Engineer: The target is a toxin from Pseudomonadota, possibly just one domain of it: MPHYLLSESARQDILSIRDYTLETWGTAQAGKYLSMLKQRLEWLAGNPALGKNRDEVSEGYLSFPEGRHVIFYRLDEDGIEVIAIVHQSEDIDTHFSE

The starting design is an 89-residue minibinder: MKEKKISLKEALKKLIKLAIEALENGEPNEELDDEFIKPIFKFVKKTGDDDLWDLVSELIDFIKGGDNPSEDEKKKARKNIKELEKLIK

Structure prediction before any mutation:
């Protein structure tokens, strides 16, 4: 049964997104946004090959956009491992070099 | 057992139709669900063309983007529609 695993970095990204969206949009809109992200992660776990190839970031990485963020992940035996969830405006090289 | 299936060509034509409707009429389109977009992304991945992947993703975002696209968003959508039409025909 396919599922997704969150890396430590991706877990921290989700917490930061939650905090930002709560502060900026309030509880209702933050909840809708987080639910939308979760649904996309579940869809990617069932359809892992469909993301954009991102080997230039790291071999085997894929990405898929949702809302204002881009989900970075790699294939795993049981679905996917989510590596990061990065805001669209963020410099990808800076994010992953650290 | 009957499953609702849409051919790739029909899915691409519908994507173009919905994008044109969003561009020209400003009316909300029908909800795009994951069953609709899945065959499109399957096709695009098989081509290995990352520019085509981006084009399709941008059109889907435009259709889903709501009531009031900017002039820049409309211009980008027109360009992407033209490029996709060339690939189908």
């Amino acid at each position: 049964m396919p599922h997704y695993l969150l890396s430590e970095s991706a877990r921290q990204d989700i917490l930061s997104i939650r905090d930002y969206t709560l502060e900026t949009w309030g509880t209702a809109q933050a909840g809708k946004y987080l639910s939308m992200l979760k649904q996309r992660l579940e869809w990617l776990a069932g359809n892992p090959a469909l993301g954009k190839n991102r080997d230039e970031v790291s071999e085997g990485y894929l990405s898929f956009p949702e809302g204002r963020h881009v989900i970075f992940y790699r294939l795993d035996e049981d679905g996917i491992e989510v590596i990061a969830i990065v805001h669209q405006s963020e410099d990808i090289d800076t994010h992953f070099s650290e | 057992m009957k499953e609702k299936k849409i051919s790739l060509k029909e899915a691409l034509k519908k994507l173009i139709k919905l994008a044109i409707e969003a561009l020209e009429n400003g009316e909300p389109n029908e909800e795009l669900d994951d069953e609709f977009i899945k065959p499109i992304f399957k096709f695009v991945k098989k081509t290995g063309d990352d520019d085509l992947w981006d084009l399709v993703s941008e059109l889907i975002d435009f259709i889903k983007g709501g009531d009031n696209p900017s002039e820049d968003e409309k211009k980008k959508a027109r360009k992407n529609i033209k490029e996709l039409e060339k690939l189908i025909k």

Where do they meet?

Analyst: The target offers R40 and W43 on a helix, a loop running through N47, L50, G51 and K52, and a strand carrying F64, P65 and E66. The binder's second helix presents D34, I37, K38, F41, K42 and K45, and its third adds D50, W53 and D54. All structures and outcomes here are computed predictions, untested by experiment.

Engineer: Each candidate is compared with the parent sequence, the best design so far. How would K42F+K45Q change the interaction?

Analyst: It is predicted to weaken it. F42 rests on the target's L50 as lysine does. Q45 hydrogen-bonds to the target's backbone at A49 and G51 but gives up lysine's packing against L50 and G51, and the binder's I37 leaves the target's W43. The lost packing may be the cost.

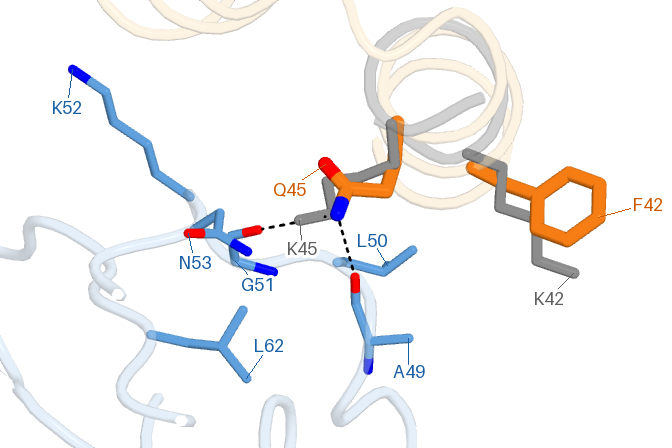
K45Q and K42F near the target's A49, L50 and G51, with old side chains gray, new ones orange and target residues blue. The close-ups each come from a single predicted structure, whose polar contacts are dashed; the text goes by what most predictions agree on, which may be fewer bonds.

Engineer: Sort I37P+D50P+D54T: stronger binder, weaker binder, or no change?

Analyst: A far weaker binder in the prediction, with no reliable placement on the target. The parent's I37 touches the target's W43, while D50 and D54 meet its K52. Prolines may disrupt both binder helices, and threonine cannot keep D54's salt bridge.

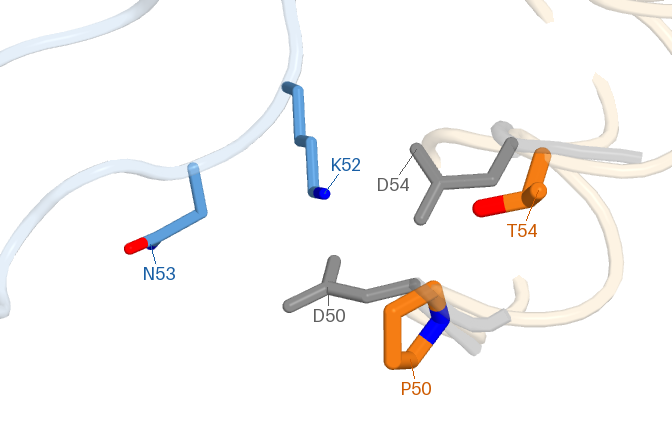
D50P and D54T, overlaid on the parent's pose, near the target's K52 and N53.

Engineer: Is binding lower or higher after K38R+G66L?

Analyst: Higher, as modelled, so this becomes the parent sequence. R38 keeps lysine's hydrogen bond and packing with the target's N47. L66, in a binder loop, grazes the target's R68, whereas glycine has no lasting contact. Such small differences don't explain the gain.

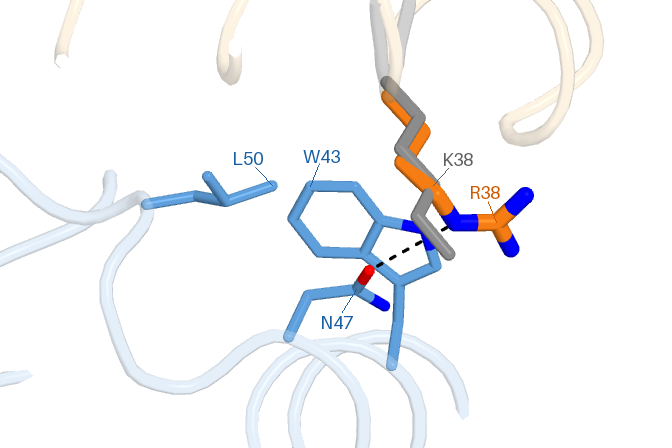
K38R beside the target's W43, N47 and L50.

Engineer: Would K45Y+S57G be a stronger or weaker candidate?

Analyst: Much weaker, it seems: no dependable complex is predicted. The binder's K45 lies along the target's L50 and G51 and bonds to the backbone there, which a rigid ring may not manage. S57 only brushes the target's P65, but glycine could loosen the third helix.

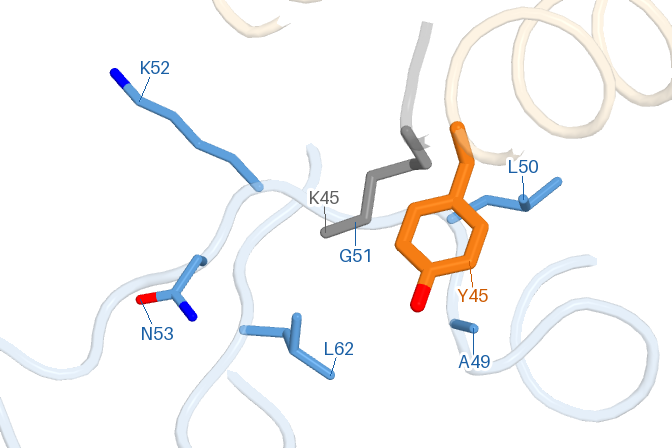
K45Y, overlaid on the parent's pose, by the target's L50 and G51.

Engineer: What would F41D+W53L do to the interaction?

Analyst: It is expected to weaken it greatly, leaving no convincing binding position. The parent's F41 covers the target's L50 and F64, and W53 spans G51, K52, F64 and P65. A charge and a smaller side chain probably suit this largely nonpolar patch poorly.

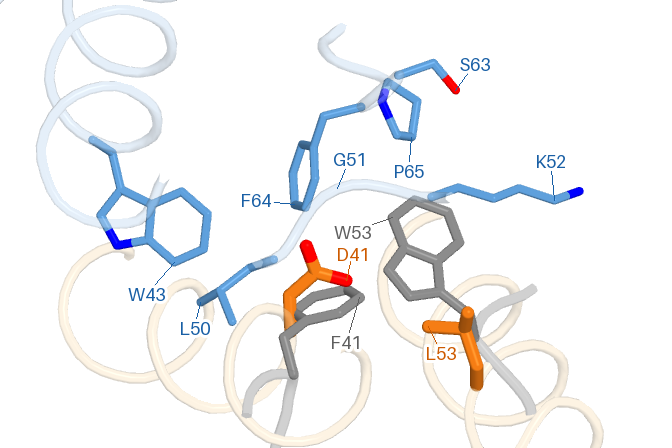
W53L and F41D, overlaid on the parent's pose, near the target's L50, F64 and P65.

Engineer: Which bin for R38K+K64M: stronger, weaker or unchanged?

Analyst: Weaker, by prediction. K38 still bonds to the target's N47. M64 removes a positive charge near the target's R40, but also a salt bridge to its E66, and only skims M36 and R40. New contacts elsewhere, including the binder's E73 with the target's R68, apparently don't compensate.

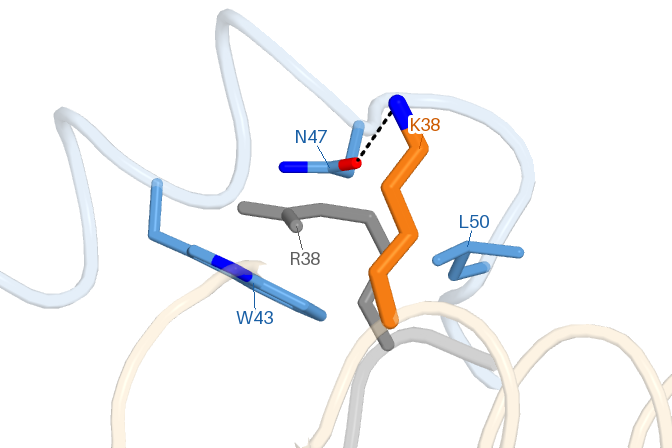
R38K beside the target's W43, N47 and L50.

Engineer: Does K45Y+W53L+D54Y lower or raise binding?

Analyst: It lowers predicted binding sharply, and the binder finds no trustworthy position. The parent's K45 and W53 hydrogen-bond to the backbone of the target's loop, and D54 pairs with its K52. All are replaced together, so the blame can't be divided.

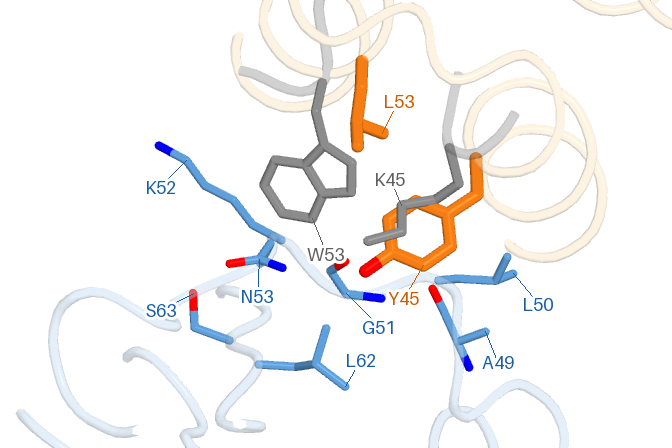
K45Y and W53L, overlaid on the parent's pose, along the target's L50, G51 and K52.

Engineer: Is R38K+F41Y+W53F a stronger or weaker candidate?

Analyst: Neither; it seems equivalent in the model. K38 holds the target's N47 and reaches W43, while Y41 keeps L50 and F64. F53 loses tryptophan's hydrogen bond to the target's L50 backbone but covers the same residues, suggesting that aromatic coverage matters more than that bond.

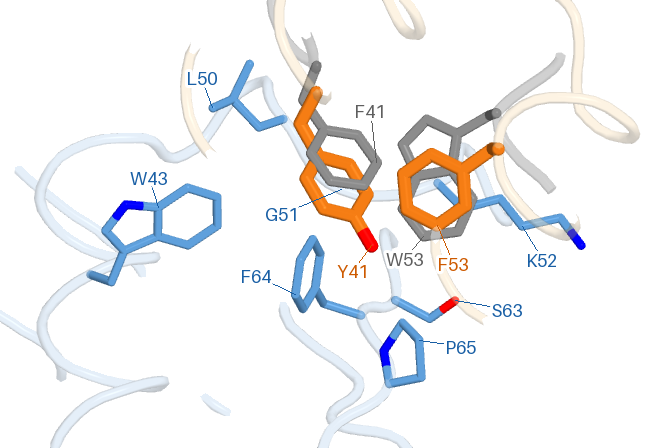
W53F and F41Y near the target's L50, F64 and P65.

Engineer: How would D34L+K45Y+L66Y affect the interaction?

Analyst: It would weaken it greatly, by prediction, with no credible docking. Leucine cannot keep D34's salt bridge to the target's R40, and the parent's L66 has little contact to lose. Every candidate carrying K45Y so far fares this way, though always alongside other changes.

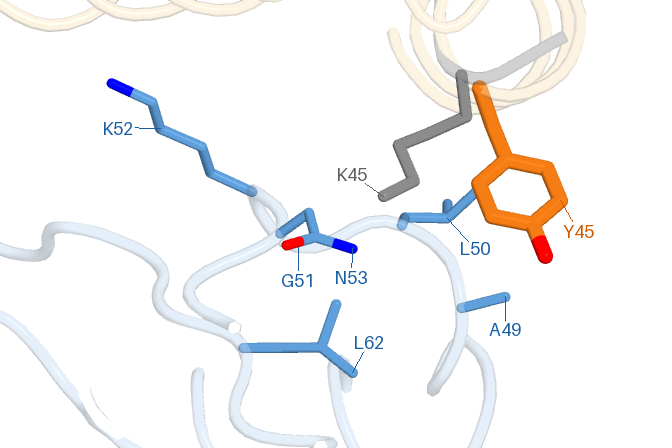
K45Y, overlaid on the parent's pose, near the target's A49, L50 and G51.

Engineer: Sort D34L+D67H: stronger, weaker or no change?

Analyst: Far weaker, as computed. D34 pairs with the target's R40 and leans on W43, whereas L34 hardly reaches either. The binder's H67 turns a faint contact with the target's R68 into a hydrogen bond, apparently too little to offset that.

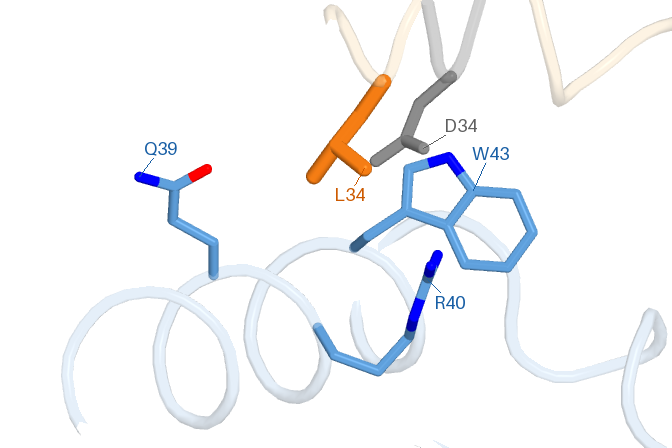
D34L facing the target's Q39, R40 and W43.

Engineer: Is binding lower or higher with F41Y+D61N+N80L?

Analyst: Predicted higher, making this the new parent sequence. Y41 keeps phenylalanine's contacts with the target's L50 and F64. N61 hydrogen-bonds to the target's G67 backbone, where aspartate only grazes P65, and L80 stays off the interface. The binder's R38 and D54 also settle against the target's W43 and K52, respectively. The new bond may help, but no change is isolated.

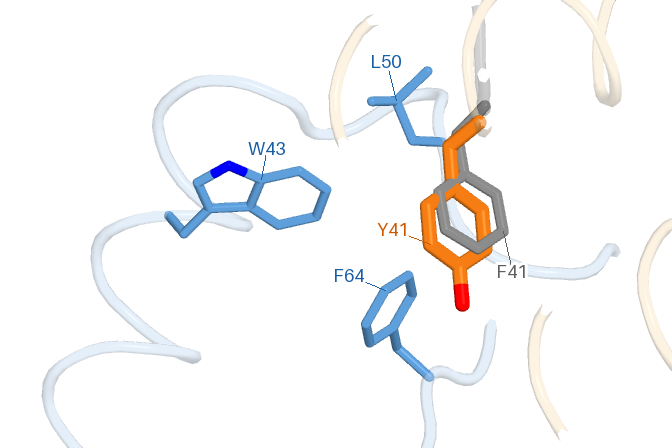
F41Y among the target's W43, L50 and F64.

Engineer: Would A11K+W53Y make a stronger or weaker candidate?

Analyst: Neither; predicted binding is about the same. Binder position 11 stays clear of the target. Y53 gives up the target's F64 and P65 but rests on L50 and adds a backbone bond to K52, while the binder's N61 picks up P65 and E66. The trade seems even.

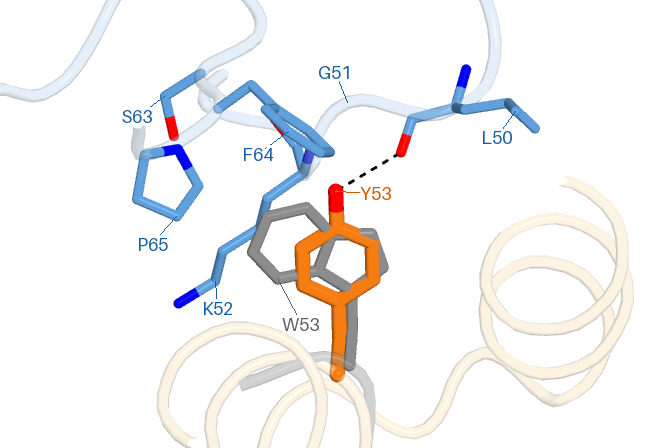
W53Y near the target's L50, K52, F64 and P65.

Engineer: How would D34L+D67H change the interaction on this newer parent?

Analyst: It is predicted to weaken it greatly. L34 keeps contact with the target's W43 but loses the salt bridge to R40. Neither residue at binder position 67 engages the target here, which points toward position 34.

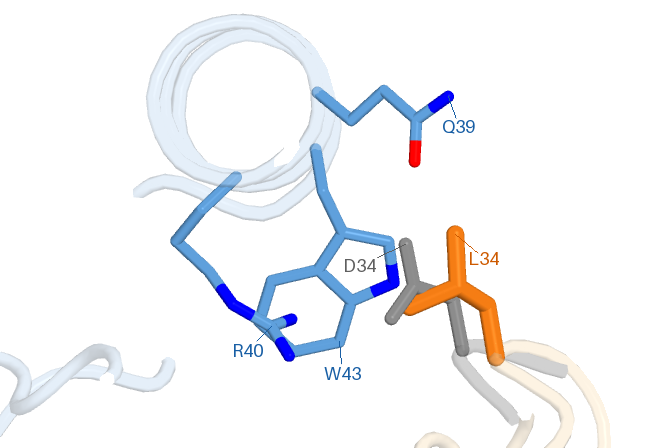
D34L beside the target's R40 and W43.

Engineer: Where does D34L+V44A+D50E fall: stronger, weaker or unchanged?

Analyst: Much weaker, in the model. The bridge to the target's R40 goes, E50 loses aspartate's contact with the target's K52, and position 44 makes none either way. The binder's K42 also slips off the target's L50. New contacts, such as the binder's L66 with the target's W25 and Y33, don't appear to make up for this.

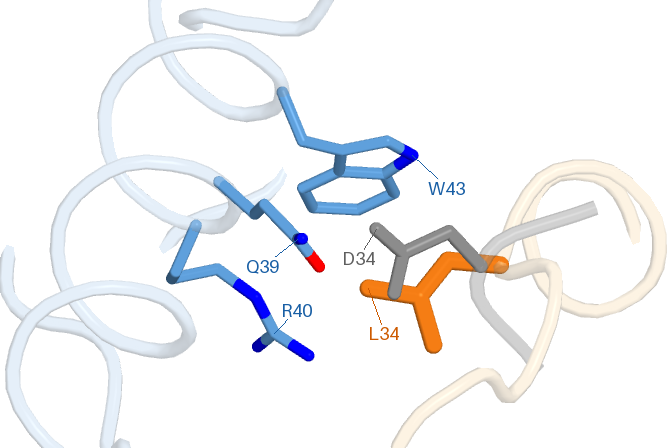
D34L near the target's Q39, R40 and W43.

Engineer: Is binding lower or higher after L32I+D34L+L55I?

Analyst: Lower, as predicted, though less drastically. Binder positions 32 and 55 stay off the target. L34 sits against the target's Q39 and W43, and its backbone hydrogen-bonds to W43, but the R40 bridge is gone. The binder's R38 and D54 also lose packing. The contacts don't clearly explain the milder drop.

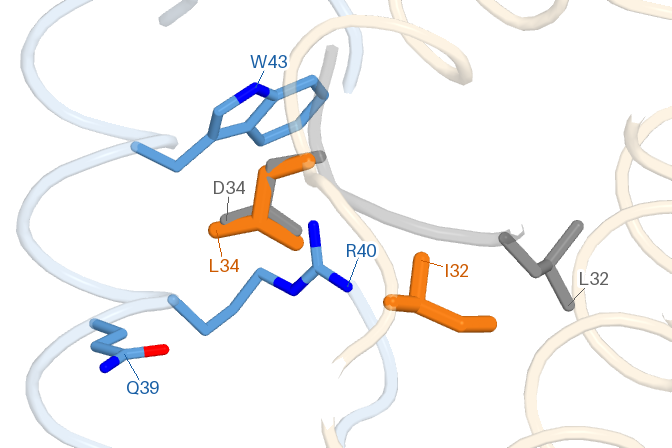
D34L and L32I, with the target's Q39, R40 and W43.

Engineer: Would D34L+K42E be stronger or weaker?

Analyst: Far weaker, the prediction suggests. E42 touches the target's L50 just as lysine does, despite the reversed charge. L34 contacts the target's W43 and again bonds to it through the backbone, so that bond doesn't seem to replace the pairing with R40.

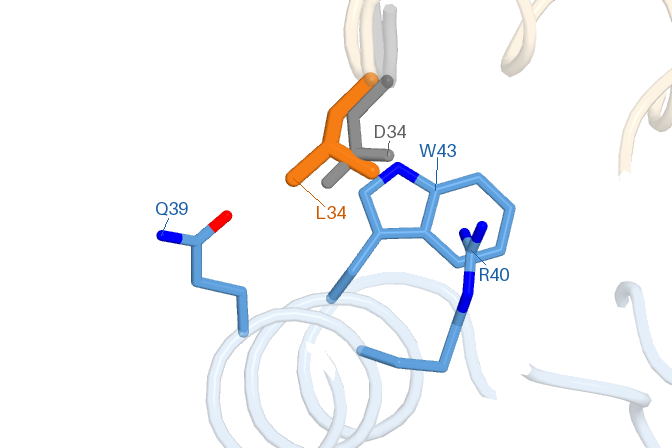
D34L next to the target's R40 and W43.

Engineer: What would K45R+D54E+N61D do to the interaction?

Analyst: It is expected to weaken it greatly, although the changes look conservative. R45 keeps the bonds to the target's A49 and G51 backbone but loses packing against G51, and E54 still pairs with its K52. D61 gives up the bond to the target's G67, plausibly because aspartate lacks asparagine's hydrogen-bond donor. Either loss could contribute.

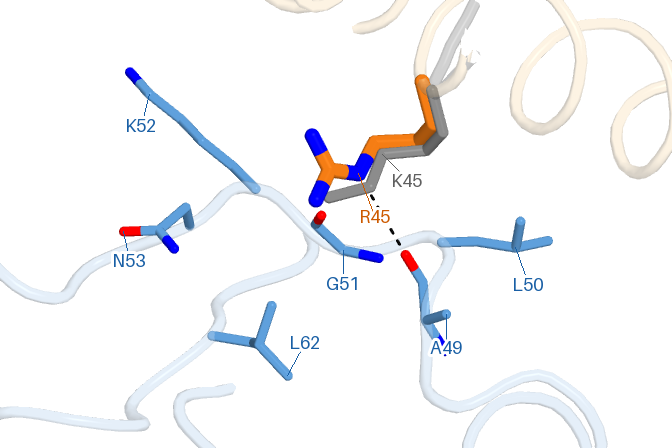
K45R along the target's A49, L50 and G51.

Engineer: Sort I37Q+W53Y: stronger, weaker or no change?

Analyst: A weaker binder, by prediction. Q37 trades isoleucine's packing against the target's W43 for a hydrogen bond to R40, and the binder's R38 leaves W43 too. Y53 again swaps the target's F64 and P65 for a backbone bond to K52. Since W53Y is tolerated alongside A11K, uncovering W43 is the likelier cause.

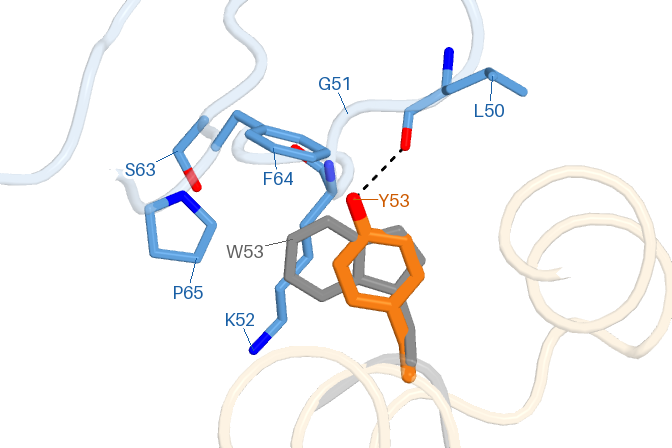
W53Y by the target's G51, K52, F64 and P65.

Engineer: Is binding lower or higher with D34L+W53Y?

Analyst: Much lower, as modelled. L34 keeps the target's W43 but loses R40. Y53 drops the target's P65, keeps F64 and adds the backbone bond to K52. Gains elsewhere, including a salt bridge from the binder's D67 to the target's R68, don't rescue it. The missing R40 bridge is again the main suspect.

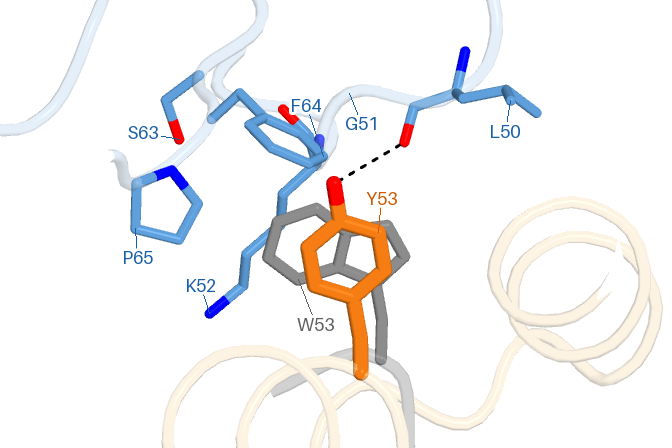
W53Y near the target's L50, K52 and F64.

Engineer: Which design comes out best overall?

Analyst: The parent sequence carrying K38R+F41Y+D61N+G66L+N80L. It is predicted to bind far better than the start, with a confidently modelled interface: MKEKKISLKEALKKLIKLAIEALENGEPNEELDDEFIRPIYKFVKKTGDDDLWDLVSELINFIKGLDNPSEDEKKKARKLIKELEKLIK

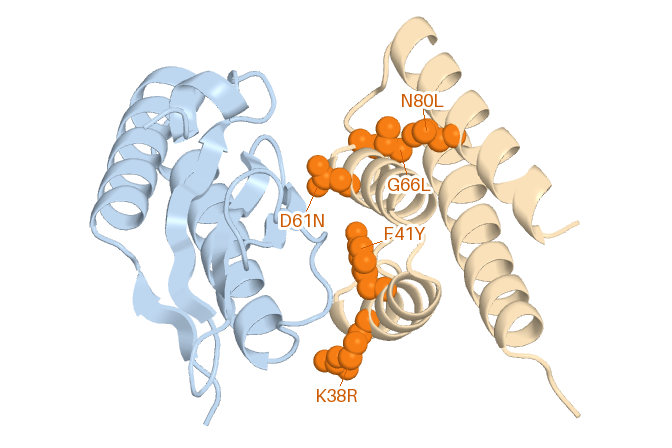
The whole final complex, target pale blue and binder pale orange, with side chains that differ from the start as orange spheres.

Engineer: What does this target want from a binder?

Analyst: The predictions favor an acidic D34 opposite the target's R40, with nonpolar I37 against its W43 and R38 reaching W43 and N47. They favor aromatic rings over the target's L50, G51, F64 and P65: phenylalanine or tyrosine at binder position 41, and tryptophan at 53, where phenylalanine and tyrosine also seem tolerated. Around these, the binder's K45 packs along the target's loop and bonds to its backbone, D50 and D54 meet the target's K52, N61 bonds to its G67 backbone, and K64 pairs with its E66.

The predictions disfavor leucine at binder position 34, since every candidate carrying it falls behind. They also argue against replacing K45, putting a polar residue at 37, losing the rings at 41 and 53, and placing proline or glycine in the contact helices. These changes all come in combinations, so each individual preference remains an inference.